The target is the bacterial Type IV secretion protein Rhs, or possibly one domain of it.

Target sequence: MKGGGNLSKPTISDPKLQNIVNDLYKGVANPNRIGTGTTADAIRNELLTGQSTSGRFHITKGQEYSRALEKWLNKIPNASYQDRLAAQSLLDDLKNALGVK

Starting minibinder: DEDDDDDFDFGSGGRRKIFRRVNRFMEKLFELAARVPDKEERRIFIKLIASFTDEFFDLIEEDD

Structure prediction before any mutation:
């Protein structure tokens, strides 16, 4: 884990959820990113500074992916407890970064 | 960061195309807002644009 990001990348069993998580953590390996390199951390930087992260704003991606996580949680109620906990935690982290309830 | 504009697709191409057009439009607004030199004014514009985008997505998804 690099920097002071809020959530480490979880281990996921469900392949659809894994894809969502992979997209949200694409930047974790980049040592030059602010925070842990997650989408949520990029959003926090953008709202704090008014500046883009690595040439792009990630706010819209966060809004789309939070909706994707909500849909996944509603569509797969029988997913493992660990997957559902991870999805809910990431959803909460994105909502926190976006400043929504 | 890498090019990561792949949308998580929940439906047919029509709804995905609308989301993509909205994202592209809002990116241009964010880029304009980022040119505001005063940090506090810039942050206000960024938050306002984010709120509009959020409302657009809610309206589009309401028909699901």
């Amino acid at each position: 884990m690099k920097g002071g990001g809020n959530l480490s990348k979880p281990t996921i069993s469900d392949p659809k959820l894994q894809n969502i998580v992979n997209d949200l953590y694409k930047g974790v390996a980049n040592p030059n990113r602010i925070g842990t390199g997650t989408t949520a951390d990029a959003i926090r930087n953008e709202l704090l500074t008014g500046q883009s992260t690595s040439g792009r704003f990630h706010i819209t991606k966060g809004q789309e992916y939070s909706r994707a996580l909500e849909k996944w949680l509603n569509k797969i109620p029988n997913a493992s407890y660990q997957d559902r906990l991870a999805a809910q935690s990431l959803l909460d982290d994105l909502k926190n970064a976006l400043g929504v309830k | 960061d890498e090019d990561d504009d792949d949308d998580f697709d929940f439906g047919s191409g029509g709804r995905r195309k609308i989301f993509r057009r909205v994202n592209r439009f809002m990116e241009k607004l964010f880029e304009l807002a980022a040119r505001v030199p005063d940090k506090e004014e810039r942050r206000i514009f960024i938050k306002l644009i984010a709120s509009f985008t959020d409302e657009f997505f809610d309206l589009i998804e309401e028909d699901d």

All structures and outcomes here come from computational prediction, and none has been tested experimentally.

The first variant is Phe30Gln + Arg43Thr. The binder's Phe30, in helix 1, rests against the target's Phe57 and Ile59, while Arg43, in helix 2, hydrogen-bonds to the target backbone at Leu47 and Leu48. The variant underperforms badly in silico. The model cannot place it on the target with confidence, so the lost aromatic packing, the lost hydrogen bonds or both could be responsible.

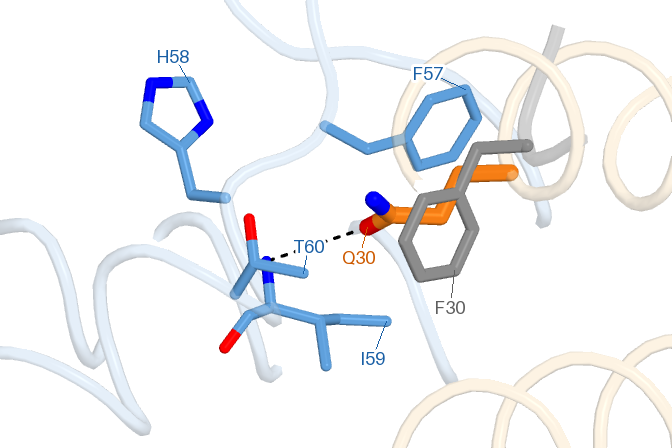
Phe30Gln near the target's Phe57, His58, Ile59 and Thr60, with the old side chain gray, the new one orange and target residues blue. In every panel, a dashed line is a polar contact in that particular model; only those that persist from model to model count as bonds in the text.

Gly11Phe + Asn23Arg + Glu61Asp changes a loop glycine with no stable contact, a helix 1 asparagine hydrogen-bonded to the target's Glu64, and a loop glutamate paired with the target's Arg67 and Lys71. This variant is predicted to bind more tightly and becomes the parent sequence, on which further swaps are made. Phe11 meets the target's Ala68, Arg23 lies along Thr60 and Lys61 and forms a salt bridge with Glu64, and Asp61 preserves the existing charge pairs. Added packing and better charge matching may both contribute.

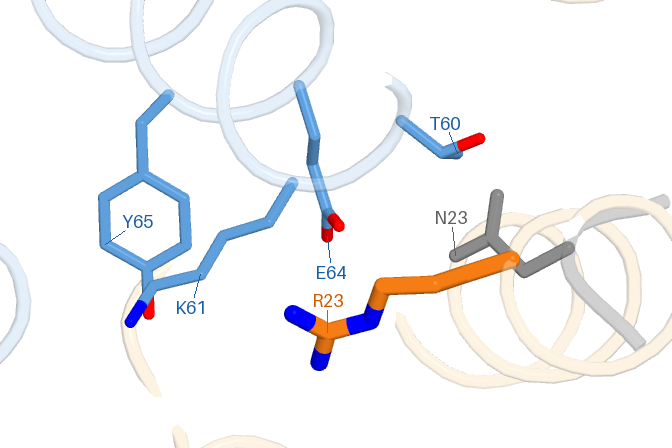
Asn23Arg with the target's Thr60, Lys61, Glu64 and Tyr65.

In Asp4Asn + Phe19Leu, the old loop aspartate has no regular partner, and the helix 1 phenylalanine leans on the target's Glu64. Predicted binding is essentially unchanged, and the parent sequence stays. Asn4 only grazes the target's Lys26 and Leu19 hardly reaches Glu64, suggesting that the ring at 19 is dispensable.

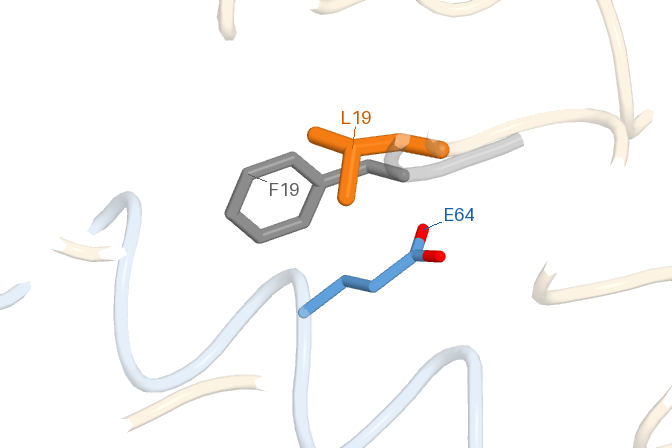
Phe19Leu beside the target's Glu64.

Ser12Asn + Phe30Trp alters a non-contacting loop serine and enlarges the ring that sits on the target's Phe57 and Ile59. The variant is predicted to bind far more weakly and is dropped. Asn12 still has no partner. Trp30 additionally reaches the target's Leu47, but the binder shifts and its Arg42 loses backbone hydrogen bonds to Thr49 and Gly50. The bigger ring may prevent the helices from seating properly.

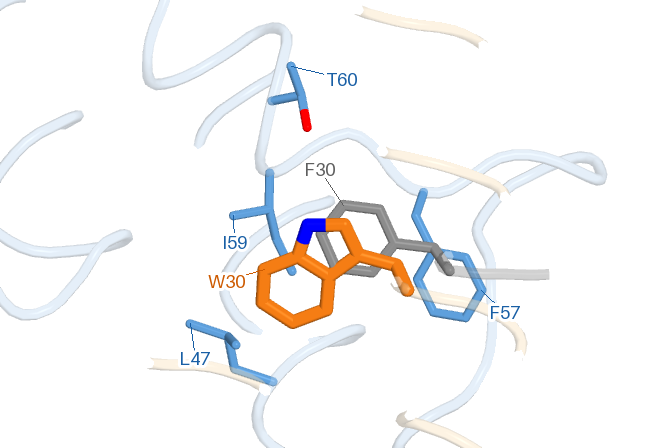
Phe30Trp among the target's Leu47, Phe57, Ile59 and Thr60.

Phe8Asp + Asp61Glu replaces a loop ring lying against the target's Asn19 and Asp23, and lengthens the acid paired with Arg67 and Lys71. It performs on a par with the parent sequence in silico and is not kept. Asp8 merely brushes the target's Lys16, while Glu61 maintains the salt bridges. Either acid seems adequate at 61.

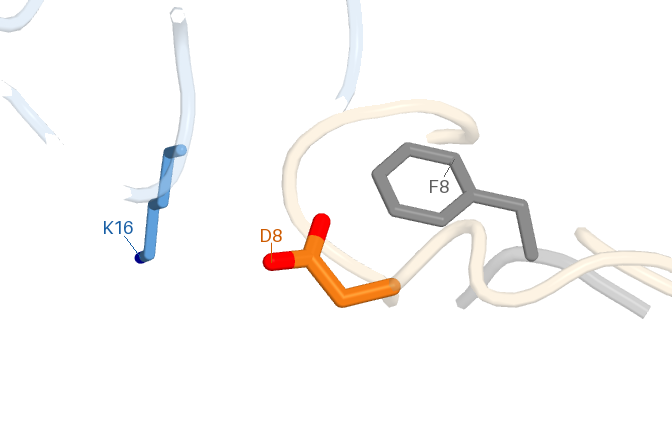
Phe8Asp near the target's Lys16, with the old binder overlaid on the new pose.

Phe8Lys + Phe30Val removes that same loop ring along with the one covering the target's Phe57 and Ile59. Much weaker binding is predicted, so the parent sequence stands. Lys8 finds no lasting partner, Val30 loses Ile59, and the binder's Arg42 gives up its hydrogen bond to Gly50. Since position 8 tolerated aspartate, the small valine is the likelier cause.

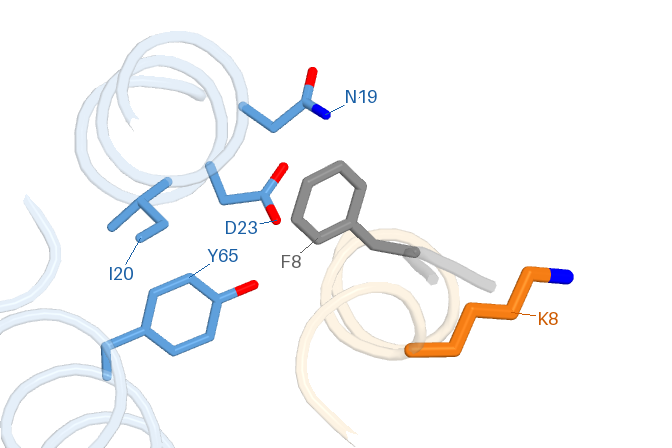
Phe8Lys with the target's Asn19, Ile20, Asp23 and Tyr65.

Next is Asp6Gly + Asp54Lys + Asp58Glu. The binder's loop residue Asp6 has no consistent contact; in helix 2, Asp54 hydrogen-bonds with the target's Gln63 and Arg67, and Asp58 forms a salt bridge with Arg67. The variant underperforms in silico and is set aside. Gly6 skims the target's Asp23 and Tyr65, Lys54 trades the hydrogen bonds for contact with Val100, and Glu58 scarcely meets Arg67. A positive charge near that arginine may be unfavorable, though the swaps cannot be separated.

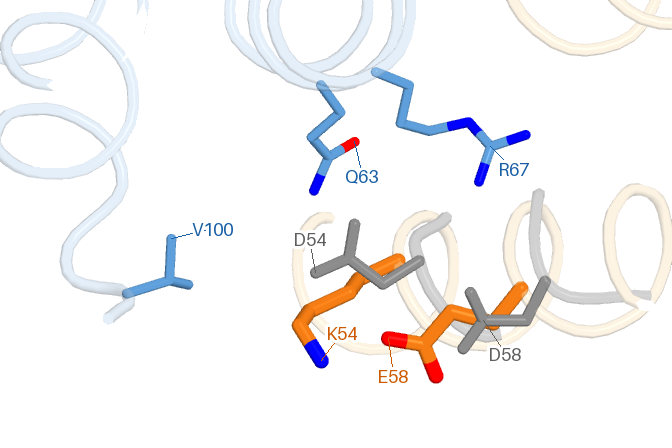
Asp54Lys and Asp58Glu with the target's Gln63, Arg67 and Val100.

Phe8Tyr + Arg43Thr adds a hydroxyl to the ring beside the target's Asn19 and Asp23, and removes the arginine bonded to the Leu47 and Leu48 backbone. The predicted affinity holds level, and the parent sequence remains. Tyr8 settles against the target's Ile20, Tyr65 and Ala68 and hydrogen-bonds to Glu64, while Thr43 only grazes Leu47. Unless these effects cancel, Arg43 is replaceable, which points to Phe30Gln as the main problem in the first variant.

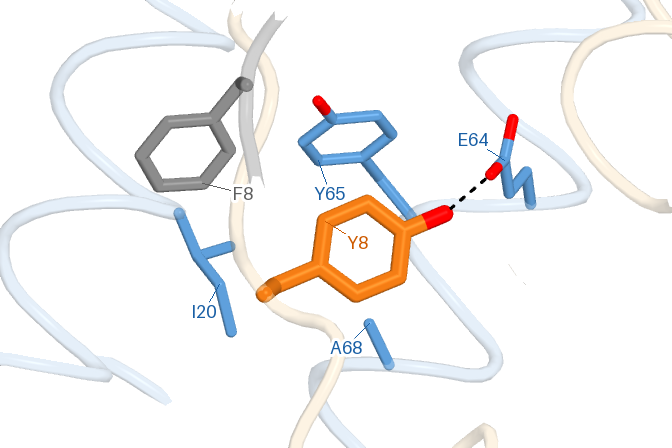
Phe8Tyr among the target's Ile20, Glu64, Tyr65 and Ala68, with the old binder superimposed on the new pose.

Glu2Asp + Phe30Val + Ile46Lys changes an unengaged loop acid and two residues resting on the target's Phe57, one from each binder helix. This variant is expected to bind far more weakly and is discarded. Asp2 brushes the target's Lys26, Val30 misses Ile59, Lys46 makes only glancing contacts, and the binder's Arg42 detaches from Thr49 and Gly50. A smaller side chain and a charged one probably cover this hydrophobic patch poorly.

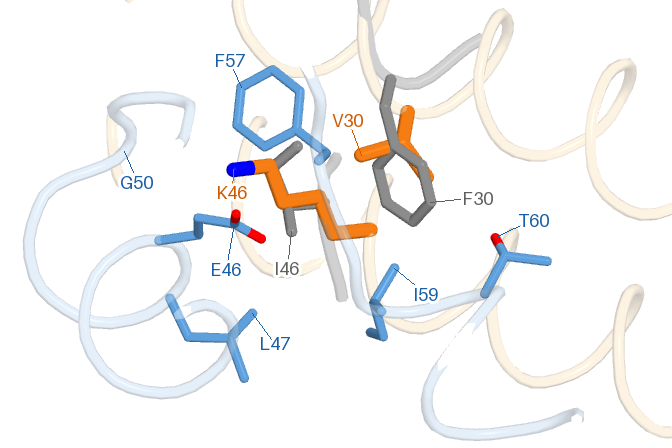
Ile46Lys and Phe30Val with the target's Glu46, Leu47, Gly50, Phe57, Ile59 and Thr60.

Arg23Ser + Asp58Tyr replaces the binder's salt-bridge partners for the target's Glu64 and Arg67, respectively. It is predicted to bind more weakly and is not adopted. Ser23 still hydrogen-bonds to Glu64 but no longer lies along Thr60 and Lys61, and Tyr58 hardly engages Arg67. Either loss could explain the decline.

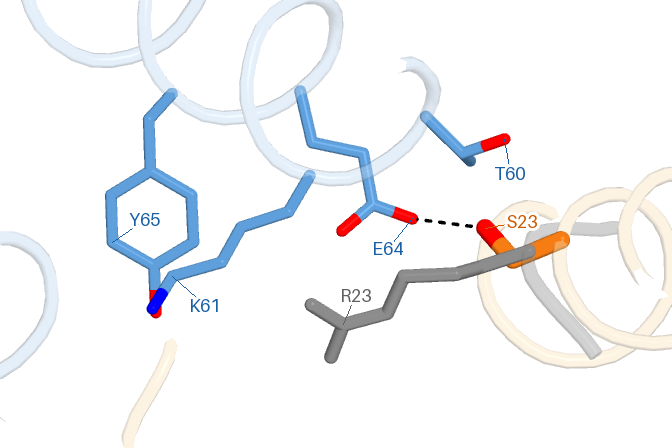
Arg23Ser with the target's Thr60, Lys61, Glu64 and Tyr65.

Thr53Ser + Asp54Ala trims neighbors in helix 2. The threonine sits against the target's Thr60 and Gln63, and the aspartate hydrogen-bonds with Gln63 and Arg67. The pair outperforms the parent sequence in silico and takes its place. Ser53 now hydrogen-bonds to Thr60 and Gln63, Ala54 makes a backbone hydrogen bond with Gln63, and the binder's Ile46 gains contact with Gly50. Smaller side chains may let this helix settle more snugly.

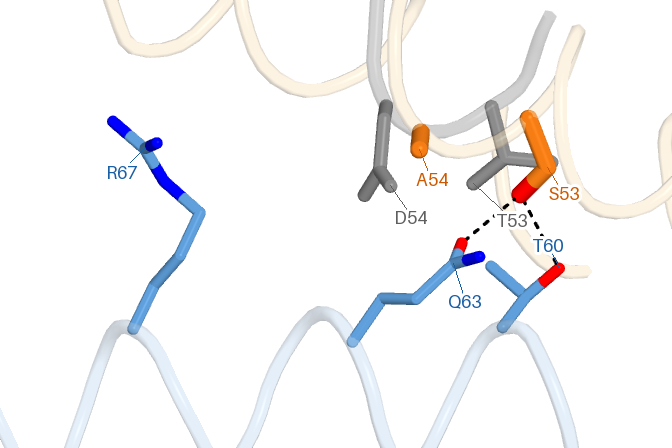
Thr53Ser and Asp54Ala facing the target's Thr60, Gln63 and Arg67.

Ala50His + Phe57Arg also falls in helix 2, where Ala50 has a backbone hydrogen bond with the target's Gln63 and the binder's Phe57 lies over Gln63 and Glu64. Predicted binding is far weaker, and the variant is dropped. No reliable complex emerges, so there are no new contacts to read. Histidine may crowd a close approach, or the arginine may be repelled by the target's Arg67.

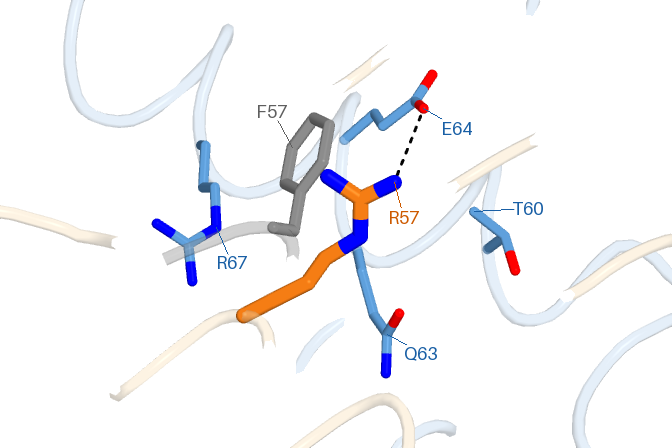
Phe57Arg near the target's Thr60, Gln63, Glu64 and Arg67.

Asp3Glu + Arg23Ser + Asp61Ser alters the binder residues that form salt bridges with the target's Lys61, Glu64, and Arg67 and Lys71, in that order. The variant underperforms in silico, leaving the parent sequence in place. Glu3 loses contact, Ser23 is left with a hydrogen bond to Glu64, and Ser61 only skims its former partners. Lost charge pairing is the likely cost, and both variants with Ser23 have fared worse.

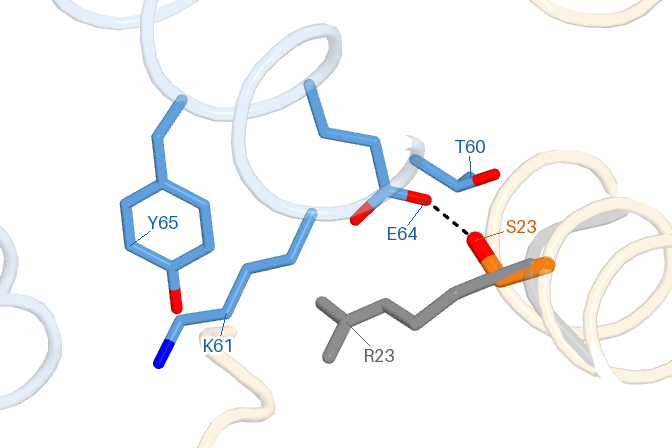
Arg23Ser beside the target's Thr60, Lys61, Glu64 and Tyr65.

Glu2Leu + Asp6Asn neutralizes two acids in the binder's N-terminal loop. Glu2 grazes the target's Lys26 and Gly27, while Asp6 now pairs with Lys26 and Lys61 but sits near the like-charged Asp23. There is no appreciable change in predicted binding, and neither swap is kept. Leu2 rests on the target's His58 and Lys61, and Asn6 hydrogen-bonds to Asp23. Relief of repulsion may offset the lost salt bridges.

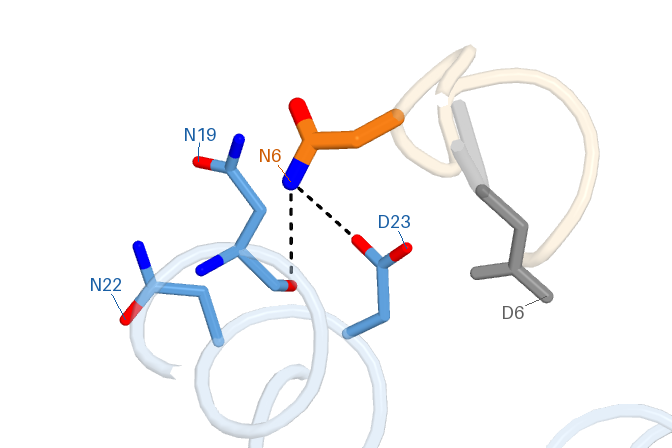
Asp6Asn near the target's Asn19, Asn22 and Asp23, with the old binder laid over the new pose.

Phe10Lys + Met26Glu puts charges in place of a loop ring touching the target's Ile20 and Ala68 and a helix 1 methionine touching Thr60. It underperforms by a wide margin in silico and is abandoned. Lys10 makes no stable contact, and although Glu26 hydrogen-bonds to the target's Thr60, the binder's Ser53 loses its own bond there. The charged side chains apparently cannot replace the nonpolar packing at one or both sites.

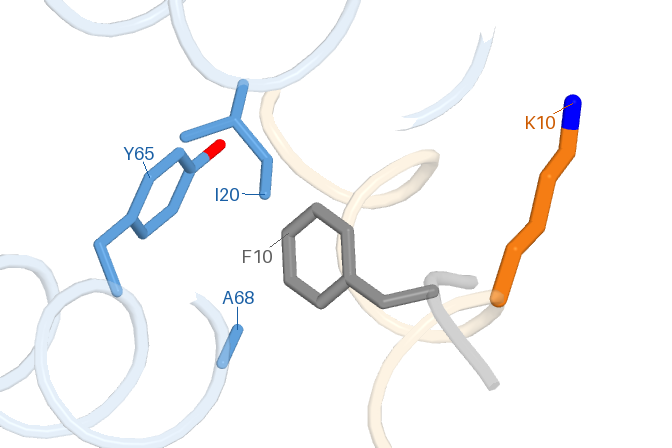
Phe10Lys with the target's Ile20, Tyr65 and Ala68.

Lys47Arg + Phe57Leu changes a helix 2 lysine that just brushes the target's Leu47 and the binder ring over Gln63 and Glu64. Tighter binding is predicted, and this becomes the parent sequence. Arg47 remains peripheral, while Leu57 contacts the target's Arg67 as well as Gln63 and Glu64. Leucine may fit better among these long side chains, though it is not tested alone.

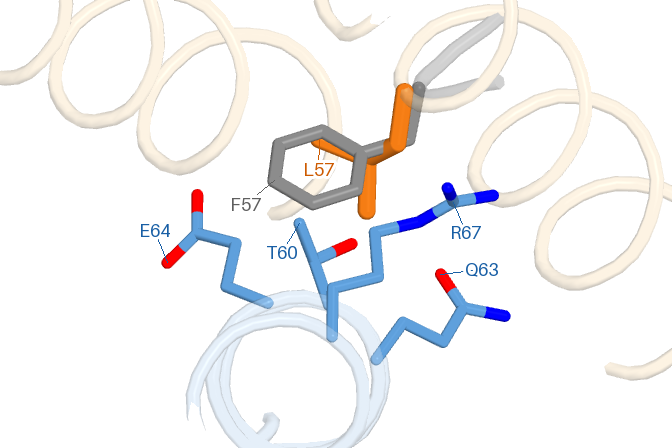
Phe57Leu against the target's Thr60, Gln63, Glu64 and Arg67.

Phe30Val + Lys39Leu replaces the ring on the target's Phe57 and Ile59 and a helix 2 lysine at the edge of Leu48 and Thr49. The variant is predicted to bind much more weakly and is not retained. Leu39 stays marginal, Val30 again misses Ile59, and the binder's Arg42 loses its hydrogen bond to Thr49. Every variant with Val30 has fallen sharply despite different companion swaps, suggesting that valine underfills the site.

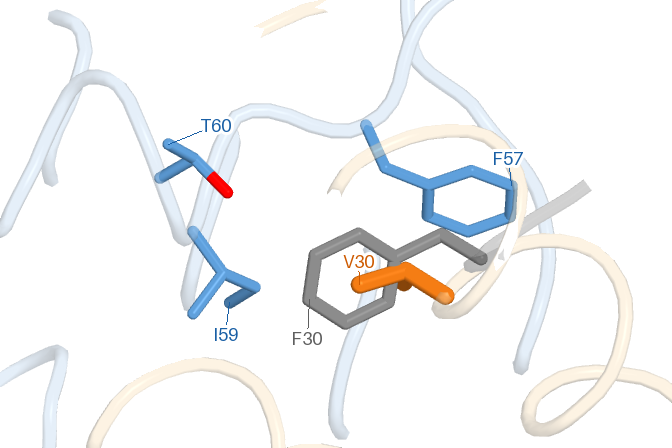
Phe30Val with the target's Phe57, Ile59 and Thr60.

Asp6Lys + Glu27Asn reverses the loop charge paired with the target's Lys26 and Lys61, and removes a helix 1 salt bridge to Arg56. In silico it roughly matches the parent sequence, which stays. Both new residues make only faint contacts, but the binder's Asp7 picks up a salt bridge to Lys26. The acidic loop seems able to rearrange and compensate.

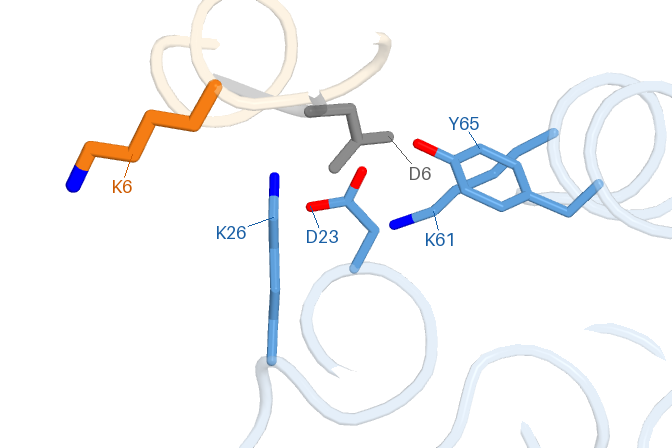
Asp6Lys near the target's Asp23, Lys26, Lys61 and Tyr65.

Ile46Thr + Asp58Pro changes the helix 2 residues that rest on the target's Gly50 and Phe57 and pair with Arg67, respectively. Predicted binding is about the same, and the swaps are not carried forward. Thr46 keeps only Gly50, and Pro58 lies against Arg67 without a salt bridge. Neither lost interaction appears essential, and proline may be tolerated because it falls near the helix end.

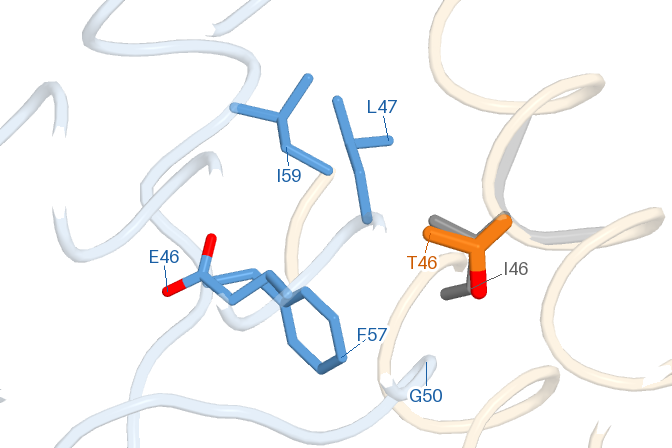
Ile46Thr with the target's Glu46, Leu47, Gly50, Phe57 and Ile59.

The best design carries Gly11Phe + Asn23Arg + Lys47Arg + Thr53Ser + Asp54Ala + Phe57Leu + Glu61Asp. It has a confidently modelled interface and is predicted to bind far more tightly than the starting minibinder.

Final sequence: DEDDDDDFDFFSGGRRKIFRRVRRFMEKLFELAARVPDKEERRIFIRLIASFSAEFLDLIDEDD

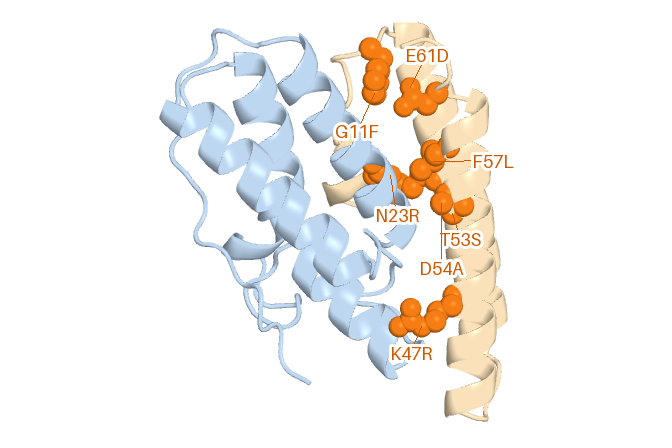
The final complex, with the target pale blue, the binder pale orange and side chains that differ from the start as orange spheres.

Above all, the predictions favor phenylalanine at binder position 30, covering the target's Phe57 and Ile59, with Arg42 holding the nearby Thr49 and Gly50 backbone. Every variant with a smaller, larger or polar residue at 30 fares much worse. They also favor nonpolar packing from Phe10 and Phe11 around the target's Ile20 and Ala68, and from Met26 on Thr60.

Along the target helix running from Thr60 to Lys71, the preferred binder has arginine at 23 for Glu64, small residues at 50, 53 and 54 facing Gln63, leucine at 57, and an acid at 61 for Arg67 and Lys71. Positions 8, 19 and 43 and much of the acidic N-terminus look more forgiving. With the caution that all swaps were made in combination, the predictions argue against shortening Arg23, adding bulk at 50, or placing charges at 10, 26 and 46 or positive ones at 54 and 57.